User: The target is a diguanylate cyclase from Alteromonadales.

Target sequence: MTDTLTQIPNRLFINNSFDLEFERCKRYQSNFSLILIDIDHFKQVNDNHGHNVGDDVLIDIALILKQNIRQLDLLGRWGGEEFLIICPETTLLQAEIVAEKIREIIEQFEFLEALKLTCSLGVTQSHSTDNKETIFQRADKALYTAKNSGRNQVILEEK

Starting minibinder: SEETFAVELEVLQLFAKIGYLLRKMIEEAGGEELEGLKAERDSLIEFIEENPNVSDGPEEQAEELRKRHPVVKALYEARQAQ

This is the structural model for those sequences.
């Protein structure tokens, strides 16, 4: 199940992957990390350059993400301008390193029509006391903070 | 490092540009030309997936891509011209 535009897993697939990873970690008492990503000011990209340019931005973002995660990491398109990365056997600080590299690459990348843009990222690690809702809500809170405290940054939420 | 980052960025720029040009050509193509362009797109995707380790030097990867794929070479040269 793939997103037709970006050719990465769609929301249904990555959500199922999340459920499986959560249950695996509960069974083996291991941890994973999540990186939730949103493109900063993506509506303005569409408004100023048209939806075809916005679509090409999404394709380029997906390429950047795919090329900067490990083989075991799972990537999917979570929403219109949102992406989710599931990082098995990965600590919060290890996931921060990945997220920060992604943020920097996107910041430096020259998109179509010499367009420059950034992204905001929320990162969290699973804990034994989590249910599926709490870990995702923590990643979402981290992303919300990143977007509302200046954008173009990685925010960690440990607990 | 700054050198590794710059090299990785250059490889990503190359892949993105070639992908974009192929997509635009596919939108305008028909018949046998369309099938050839789709094959080149699929070849690019496969090349990218086979060469995930940018630490081998993206200049070497870019040179190998240009050598193996004449259409990709022409698209890369178009990127250089901006």
């Amino acid at each position: 199940m793939t997103d037709t535009l970006t050719q990465i897993p769609n929301r249904l697939f990555i959500n199922n992957s999340f459920d499986l990873e959560f249950e695996r970690c509960k069974r083996y008492q291991s941890n994973f990390s999540l990186i939730l990503i949103d493109i900063d000011h993506f509506k303005q990209v569409n408004d100023n350059h048209g939806h075809n340019v916005g679509d090409d931005v999404l394709i380029d973002i997906a390429l950047i993400l795919k090329q900067n995660i490990r083989q075991l990491d799972l990537l999917g398109r979570w929403g219109g301008e949102e992406f989710l990365i599931i990082c098995p056997e990965t600590t919060l600080l290890q996931a921060e390193i990945v997220a920060e590299k992604i943020r920097e690459i996107i910041e430096q990348f020259e998109f179509l029509e010499a367009l420059k843009l950034t992204c905001s990222l929320g990162v969290t690690q699973s804990h034994s006391t989590d249910n599926k809702e709490t870990i995702f809500q923590r990643a979402d809170k981290a992303l919300y903070t990143a977007k509302n405290s200046g954008r173009n940054q990685v925010i960690l939420e440990e607990k | 490092s700054e050198e590794t980052f710059a090299v990785e960025l250059e490889v990503l720029q190359l892949f993105a540009k070639i992908g974009y040009l192929l997509r635009k050509m596919i939108e305008e193509a028909g018949g046998e030309e369309l099938e050839g362009l789709k094959a080149e797109r699929d070849s690019l995707i496969e090349f990218i997936e086979e060469n995930p380790n940018v630490s081998d030097g993206p200049e070497e990867q870019a040179e190998e891509l240009r050598k193996r794929h004449p259409v990709v070479k022409a698209l890369y040269e178009a990127r250089q011209a901006q």

Reply: All structures and binding outcomes here are predictions from modelled interfaces, not measurements.

User: The first mutant has L12→V and A16→N in binder helix 1. L12 rests against the target's I64, Q67 and I105, and A16 against its F109. What happens?

Reply: The pair is predicted to diminish binding sharply, and the mutant has no reliable placement on the target. Valine probably falls short of leucine's partners, while asparagine puts a polar amide beside an aromatic ring.

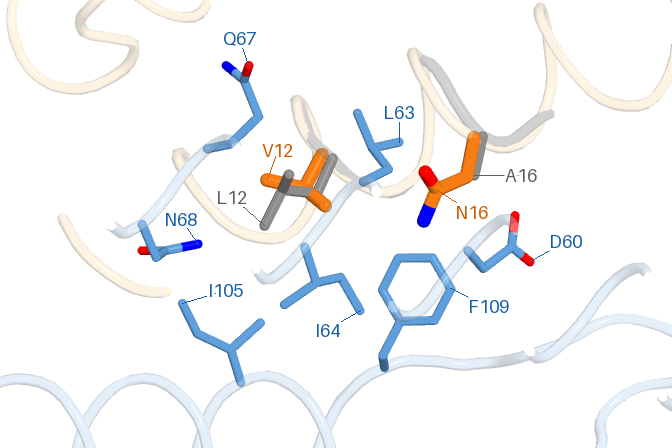
L12→V and A16→N overlaid on the parent's pose near target I64, Q67, I105 and F109, with old side chains gray, new ones orange and target residues blue. Here and below, any dashes link polar atoms that lie close in one sampled model; the discussion ignores those that don't recur across predictions.

User: What about Q13→H with F15→Q? Q13 touches target F109 and hydrogen-bonds to the backbone of E110, while F15 grazes target L63 and Q67.

Reply: Predicted affinity is far lower, with no dependable pose. Histidine may not reproduce the flexible glutamine's hydrogen bond, and position 15 gives up a hydrophobic ring. Either could be responsible.

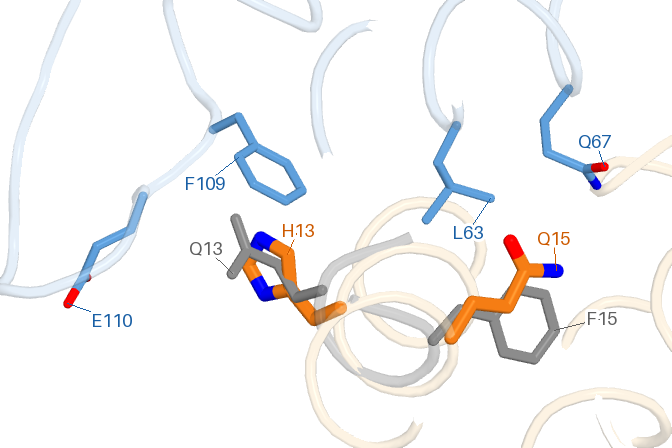
Q13→H and F15→Q on the parent's pose, with target L63, Q67, F109 and E110.

User: How do F5→L, L9→A and R23→D fare? F5 lies against target E104, I105 and Q108, L9 against Q108 and F109, and R23 touches I59 and forms a salt bridge with D56.

Reply: They bring a large predicted loss and leave the binding mode unresolved. The smaller side chains probably weaken packing at one end of helix 1, while at the other an aspartate would repel target D56.

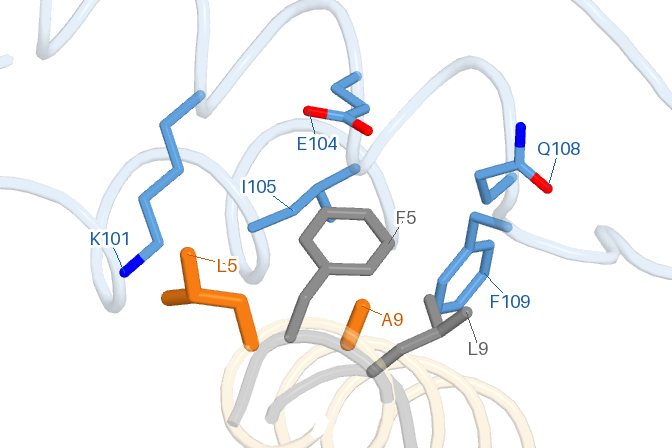
F5→L and L9→A on the parent's pose, beside target E104, I105, Q108 and F109.

User: Suppose R23→F replaces that salt-bridging arginine, and F15→Y alters the ring skimming target L63 and Q67?

Reply: This ranks far worse, and its placement is uncertain. Phenylalanine might suit target I59, but it cannot pair with the charge on D56. The added hydroxyl at position 15 could also contribute.

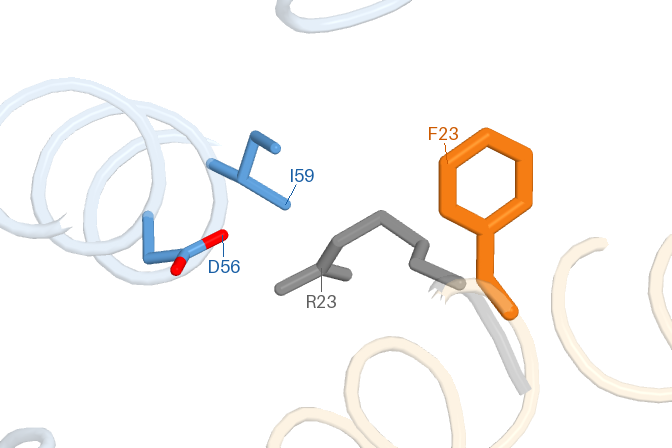
R23→F on the parent's pose, near target D56 and I59.

User: Take L9→T, Q13→H and R23→Q. The old residues meet target Q108 and F109, F109 and E110, and D56 and I59, respectively.

Reply: The combination is computed to be strongly unfavorable, and no trustworthy complex emerges. Threonine offers F109 less nonpolar surface, histidine may lose the backbone hydrogen bond, and neutral glutamine cannot make a salt bridge.

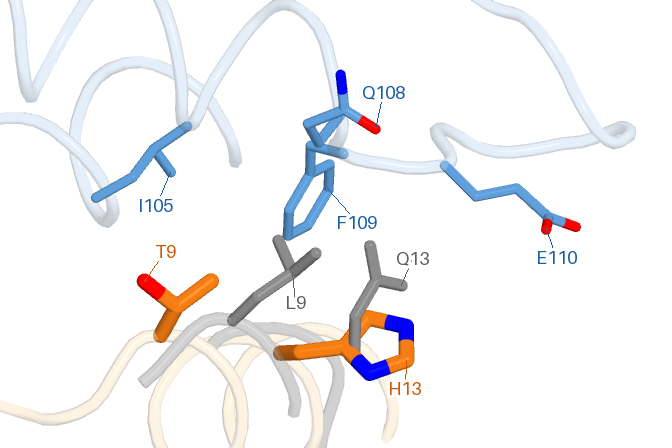
L9→T and Q13→H on the parent's pose, facing target Q108, F109 and E110.

User: And F5→L, Q13→E and Y20→W? F5 covers target I105 and its neighbors, Q13 bonds to the E110 backbone, and Y20 leans on D56 and L112.

Reply: Predicted binding drops steeply, without a settled pose. Glutamate lacks glutamine's hydrogen-bond donor and brings negative charge near target E110. Leucine may be too small and tryptophan too bulky, but their effects cannot be separated.

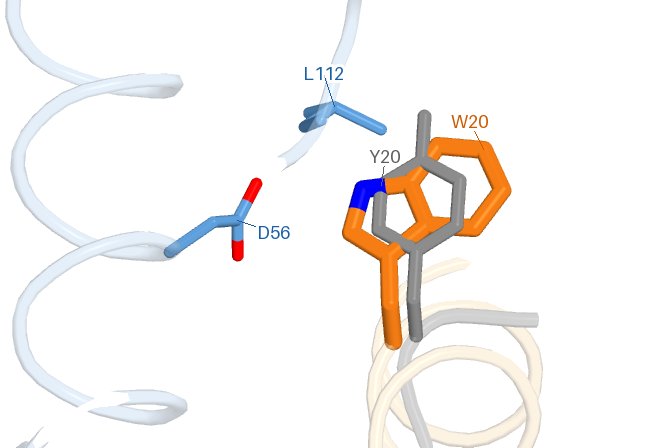
Y20→W on the parent's pose, next to target D56 and L112.

User: What do F5→E and L9→G do? Together, the old side chains span target E104, I105, Q108 and F109.

Reply: They are predicted to diminish binding greatly, and the mutant cannot be placed with confidence. Likely reasons are an acid beside target E104, lost hydrophobic coverage, and glycine's tendency to loosen a helix.

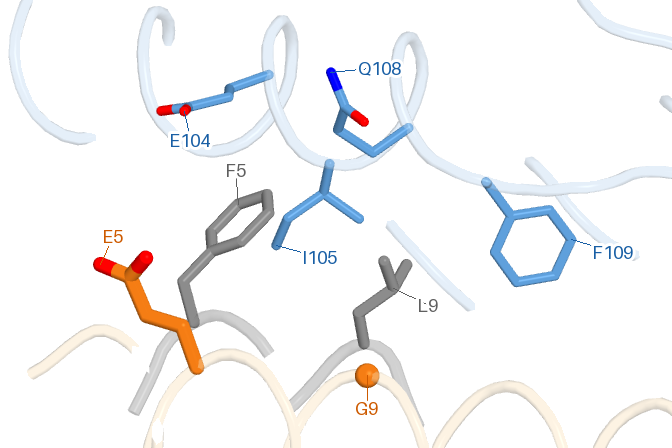
F5→E and L9→G on the parent's pose, with target E104, I105, Q108 and F109.

User: Consider A16→L, at the contact with target F109, together with Y20→I, at the contact with D56 and L112.

Reply: This ranks much worse, with no reliable binding mode. Both new residues are hydrophobic, so shape may be the issue: leucine could crowd a space that fits alanine, and isoleucine lacks tyrosine's reach.

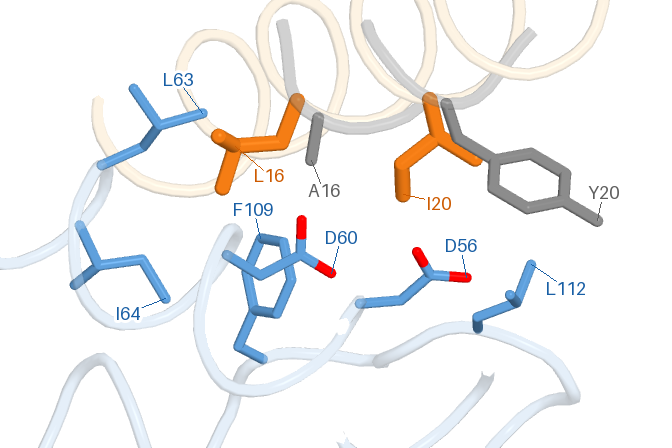
A16→L and Y20→I near target D56, D60, L63, F109 and L112.

User: How about G19→S in helix 1, with E40→I and E46→R in helix 2? None of the old residues consistently touches the target.

Reply: This is a predicted gain, and the mutant becomes the parent. The new residues make no lasting target contact either, but the pose shifts and a binder loop engages. N51's backbone hydrogen-bonds to target Q67, N53 pairs with Q67 backbone to backbone, and V54 settles against target N68. The benefit seems indirect, and the contacts do not reveal which mutation causes it.

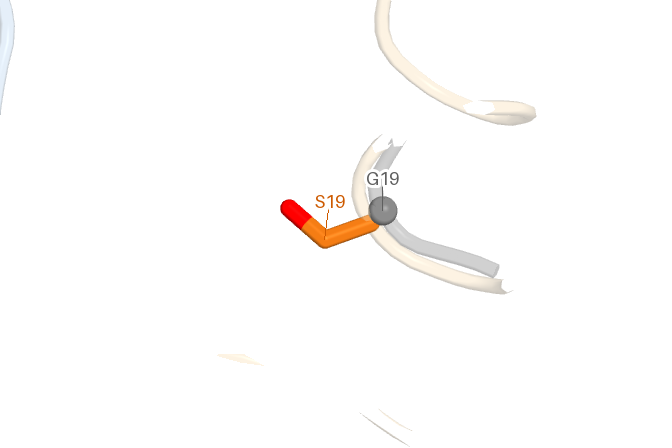
G19→S, with no target residue close enough to be drawn.

User: On that parent, what about F5→T, E8→Q and E50→P? F5 sits on target E104, I105 and Q108, E8 forms a salt bridge with K101, and E50, in helix 2, brushes Q71.

Reply: Predicted affinity is much lower, and the pose is undetermined. The mutant gives up a broad ring and a charge pair, and proline may distort the helix just before the newly engaged loop.

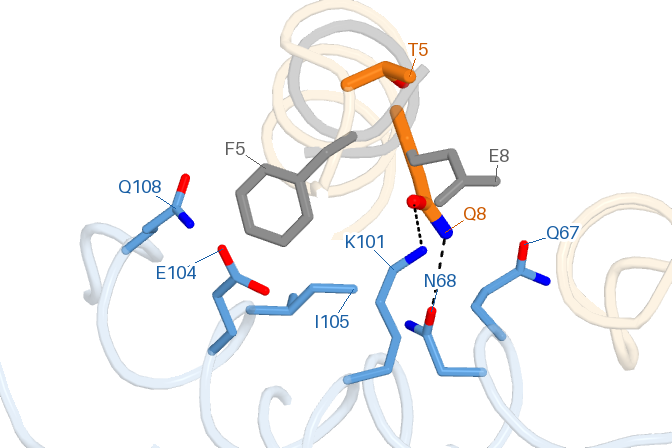
E8→Q and F5→T near target K101, E104, I105 and Q108.

User: Next come F15→W and A16→V. In this parent, F15 only skims target L63 and Q67, and A16 lightly touches D60, L63 and F109.

Reply: These are computed to be highly unfavorable. W15 remains marginal, V16 presses on target D60 and F109, and binder R23 gains a salt bridge to D60, while Q13 stops packing against target E110. The contacts alone do not explain so large a loss. Extra bulk may push the helix out of its best fit, consistent with the earlier asparagine and leucine at position 16.

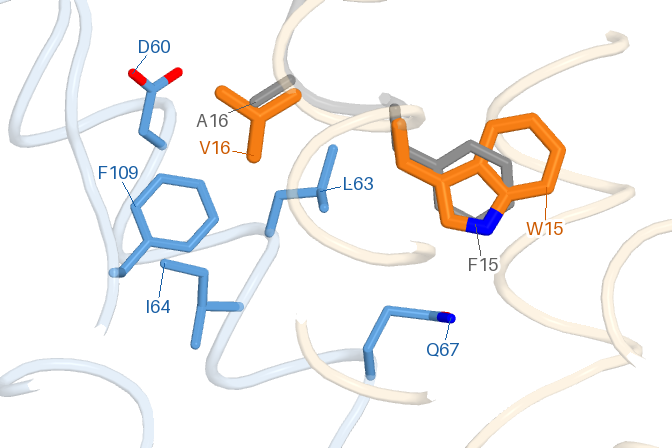
A16→V and F15→W beside target D60, L63, Q67 and F109.

User: What follows from F5→I, E8→N and N53→Q? F5 contacts target E104, I105 and Q108, E8 pairs with K101, and N53 makes the loop's backbone bond with Q67.

Reply: A large predicted loss. I5 keeps only target E104, N8 trades the salt bridge for a hydrogen bond to target N68, and Q53 preserves the backbone bond. Binder F15 and I45 pick up target L63 and Q7, respectively, while binder R66 leaves target L72. The contacts lost at positions 5 and 8 are the likeliest cause.

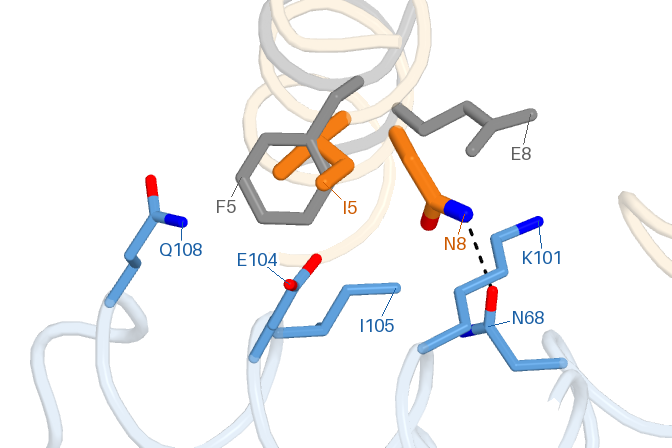
F5→I and E8→N with target N68, K101, E104, I105 and Q108.

User: And F5→M, at the same patch around target I105, plus P52→E, where the loop's proline rests on target Q71?

Reply: The mutant ranks far worse and has no convincing pose. Methionine is hydrophobic but lacks the ring's flat face, and removing proline may make the loop floppier.

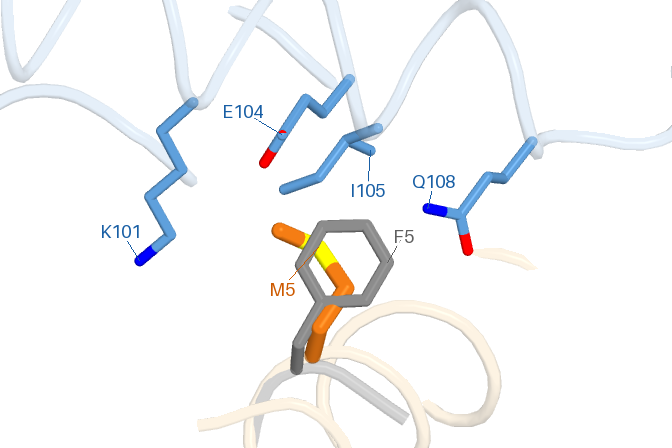
F5→M near target K101, E104, I105 and Q108.

User: What about L12→M and H69→L? L12 now lies against target I64, Q67 and F109. H69, in helix 3, touches target R24 and E89 and hydrogen-bonds to the latter.

Reply: The pair is predicted to boost binding greatly, and this mutant becomes the parent. M12 keeps leucine's partners and adds target L63, while L69 has no persistent target contact. The pose shifts, bringing binder F15 against L63 and taking binder I48 off L63 and Q67. V54 takes over the backbone pairing with Q67 from N53, which now bonds to the backbone of target I69.

A longer, flexible side chain plausibly fills this hydrophobic patch better, which fits the earlier loss with the shorter valine. Releasing the helix 3 contact may also help, so neither mutation gets sole credit.

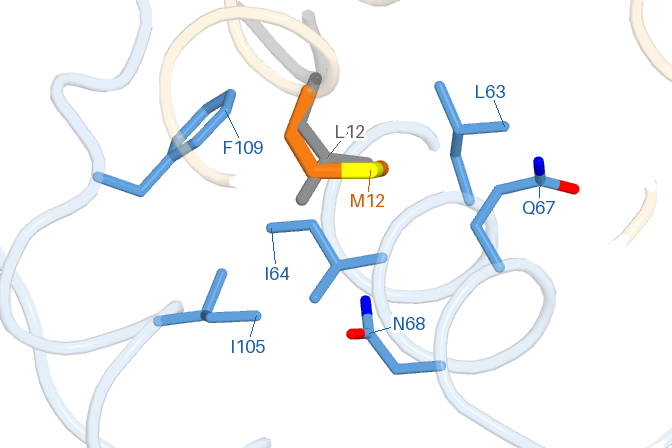
L12→M among target L63, I64, Q67, I105 and F109.

User: From there, how do Q13→L and V54→F fare? Q13 touches target F109 and E110 and bonds to the E110 backbone, and V54 pairs with the backbone of Q67.

Reply: Predicted affinity is far lower. L13 retains F109 but cannot make the hydrogen bond. F54 lies against target Q67 and N68 without the backbone pairing, which returns to binder N53 as it lets go of target I69. Binder E49 gains a salt bridge to target K66. The new contacts apparently do not make up for the lost hydrogen bonds.

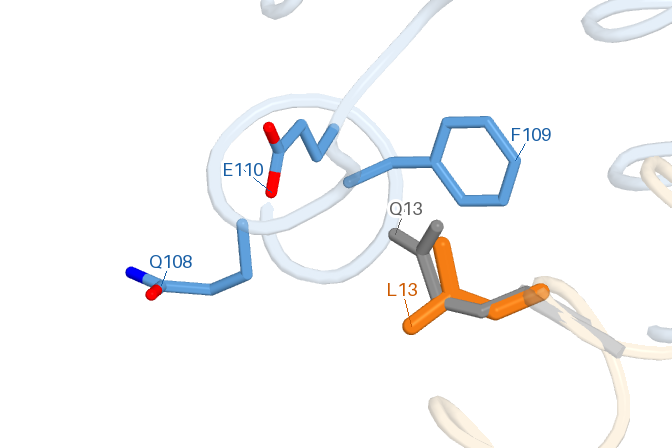
Q13→L near target Q108, F109 and E110.

User: Consider L9→K, Y20→E and N51→Q. L9 meets target Q108 and F109, Y20 meets D56 and L112, and N51's backbone bonds to Q67.

Reply: They are computed to be very unfavorable, leaving no credible pose. Lysine brings charge to a largely nonpolar contact, and glutamate would face the like-charged D56. Glutamine could in principle keep a backbone bond, so the helix 1 mutations are the stronger suspects.

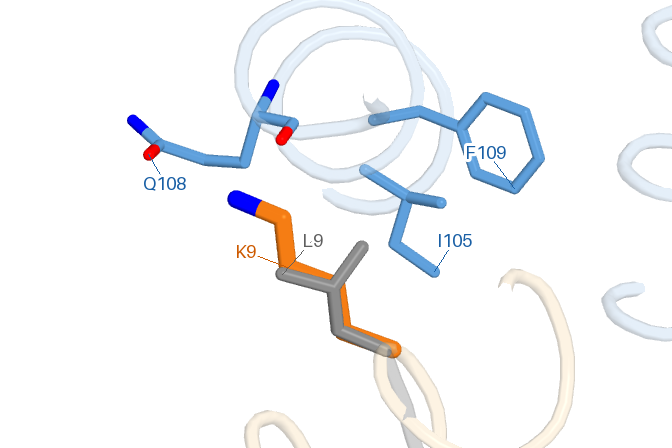
L9→K on the parent's pose, beside target I105, Q108 and F109.

User: What about E8→G and Q13→T, at the salt bridge with target K101 and the contact with F109 and E110?

Reply: The result is a steep predicted loss. G8 has no stable target contact, and T13 only grazes F109, probably too short to reach E110. Binder M12 swaps target Q67 for I105, A16 loses its packing with F109, and N51 its bond to Q67. Removing these polar anchors seems to unsettle the wider interface.

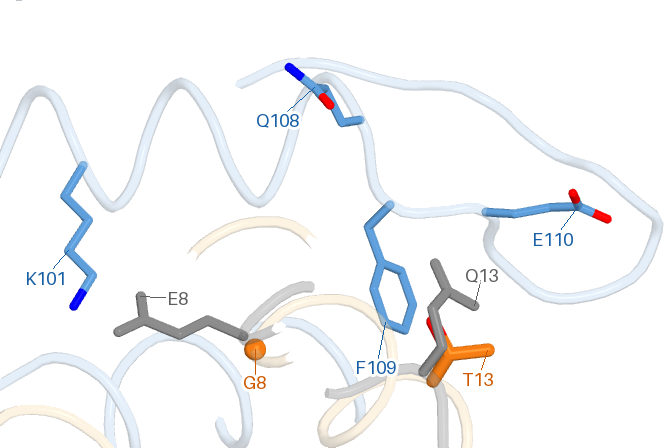
Q13→T and E8→G with target K101, Q108, F109 and E110.

User: Which design is best overall, and what does this target want from a binder?

Reply: The best carries L12→M, G19→S, E40→I, E46→R and H69→L. It ranks far better than the start, and its interface is predicted with confidence.

Final sequence: SEETFAVELEVMQLFAKISYLLRKMIEEAGGEELEGLKAIRDSLIRFIEENPNVSDGPEEQAEELRKRLPVVKALYEARQAQ

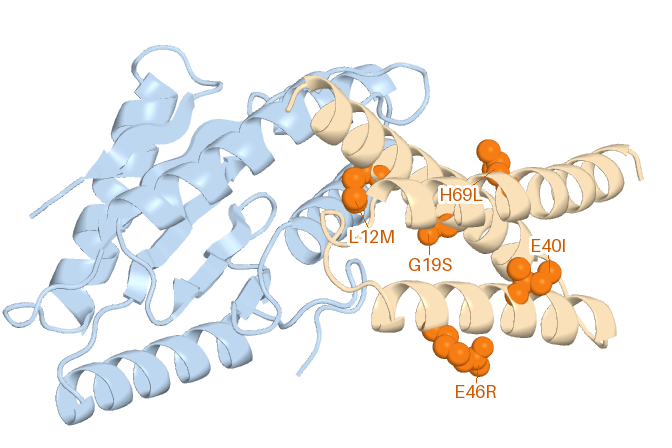
The final complex, with the target pale blue, the binder pale orange and side chains that differ from the start as orange spheres.

Because mutations always come in groups, the preferences at each position are inferences. The predictions favor a helix with a hydrophobic face along target L63, I64, I105 and F109: an aromatic ring at binder position 5, leucine at 9, flexible methionine at 12, phenylalanine at 15 and a small alanine at 16. Farther along, Y20 covers target D56 and L112.

Around that face, they favor matched polar partners: an acid at position 8 for target K101, glutamine at 13 for the E110 backbone, and arginine at 23 for D56. Binder loop residues N51, N53 and V54 add backbone-mediated hydrogen bonds with target Q67 and I69.

The predictions argue against shrinking or charging positions 5 and 9, enlarging 16, giving up the polar anchors, or placing acids beside target D56, E104 and E110. Extra contacts are not expected to help when they cost these interactions.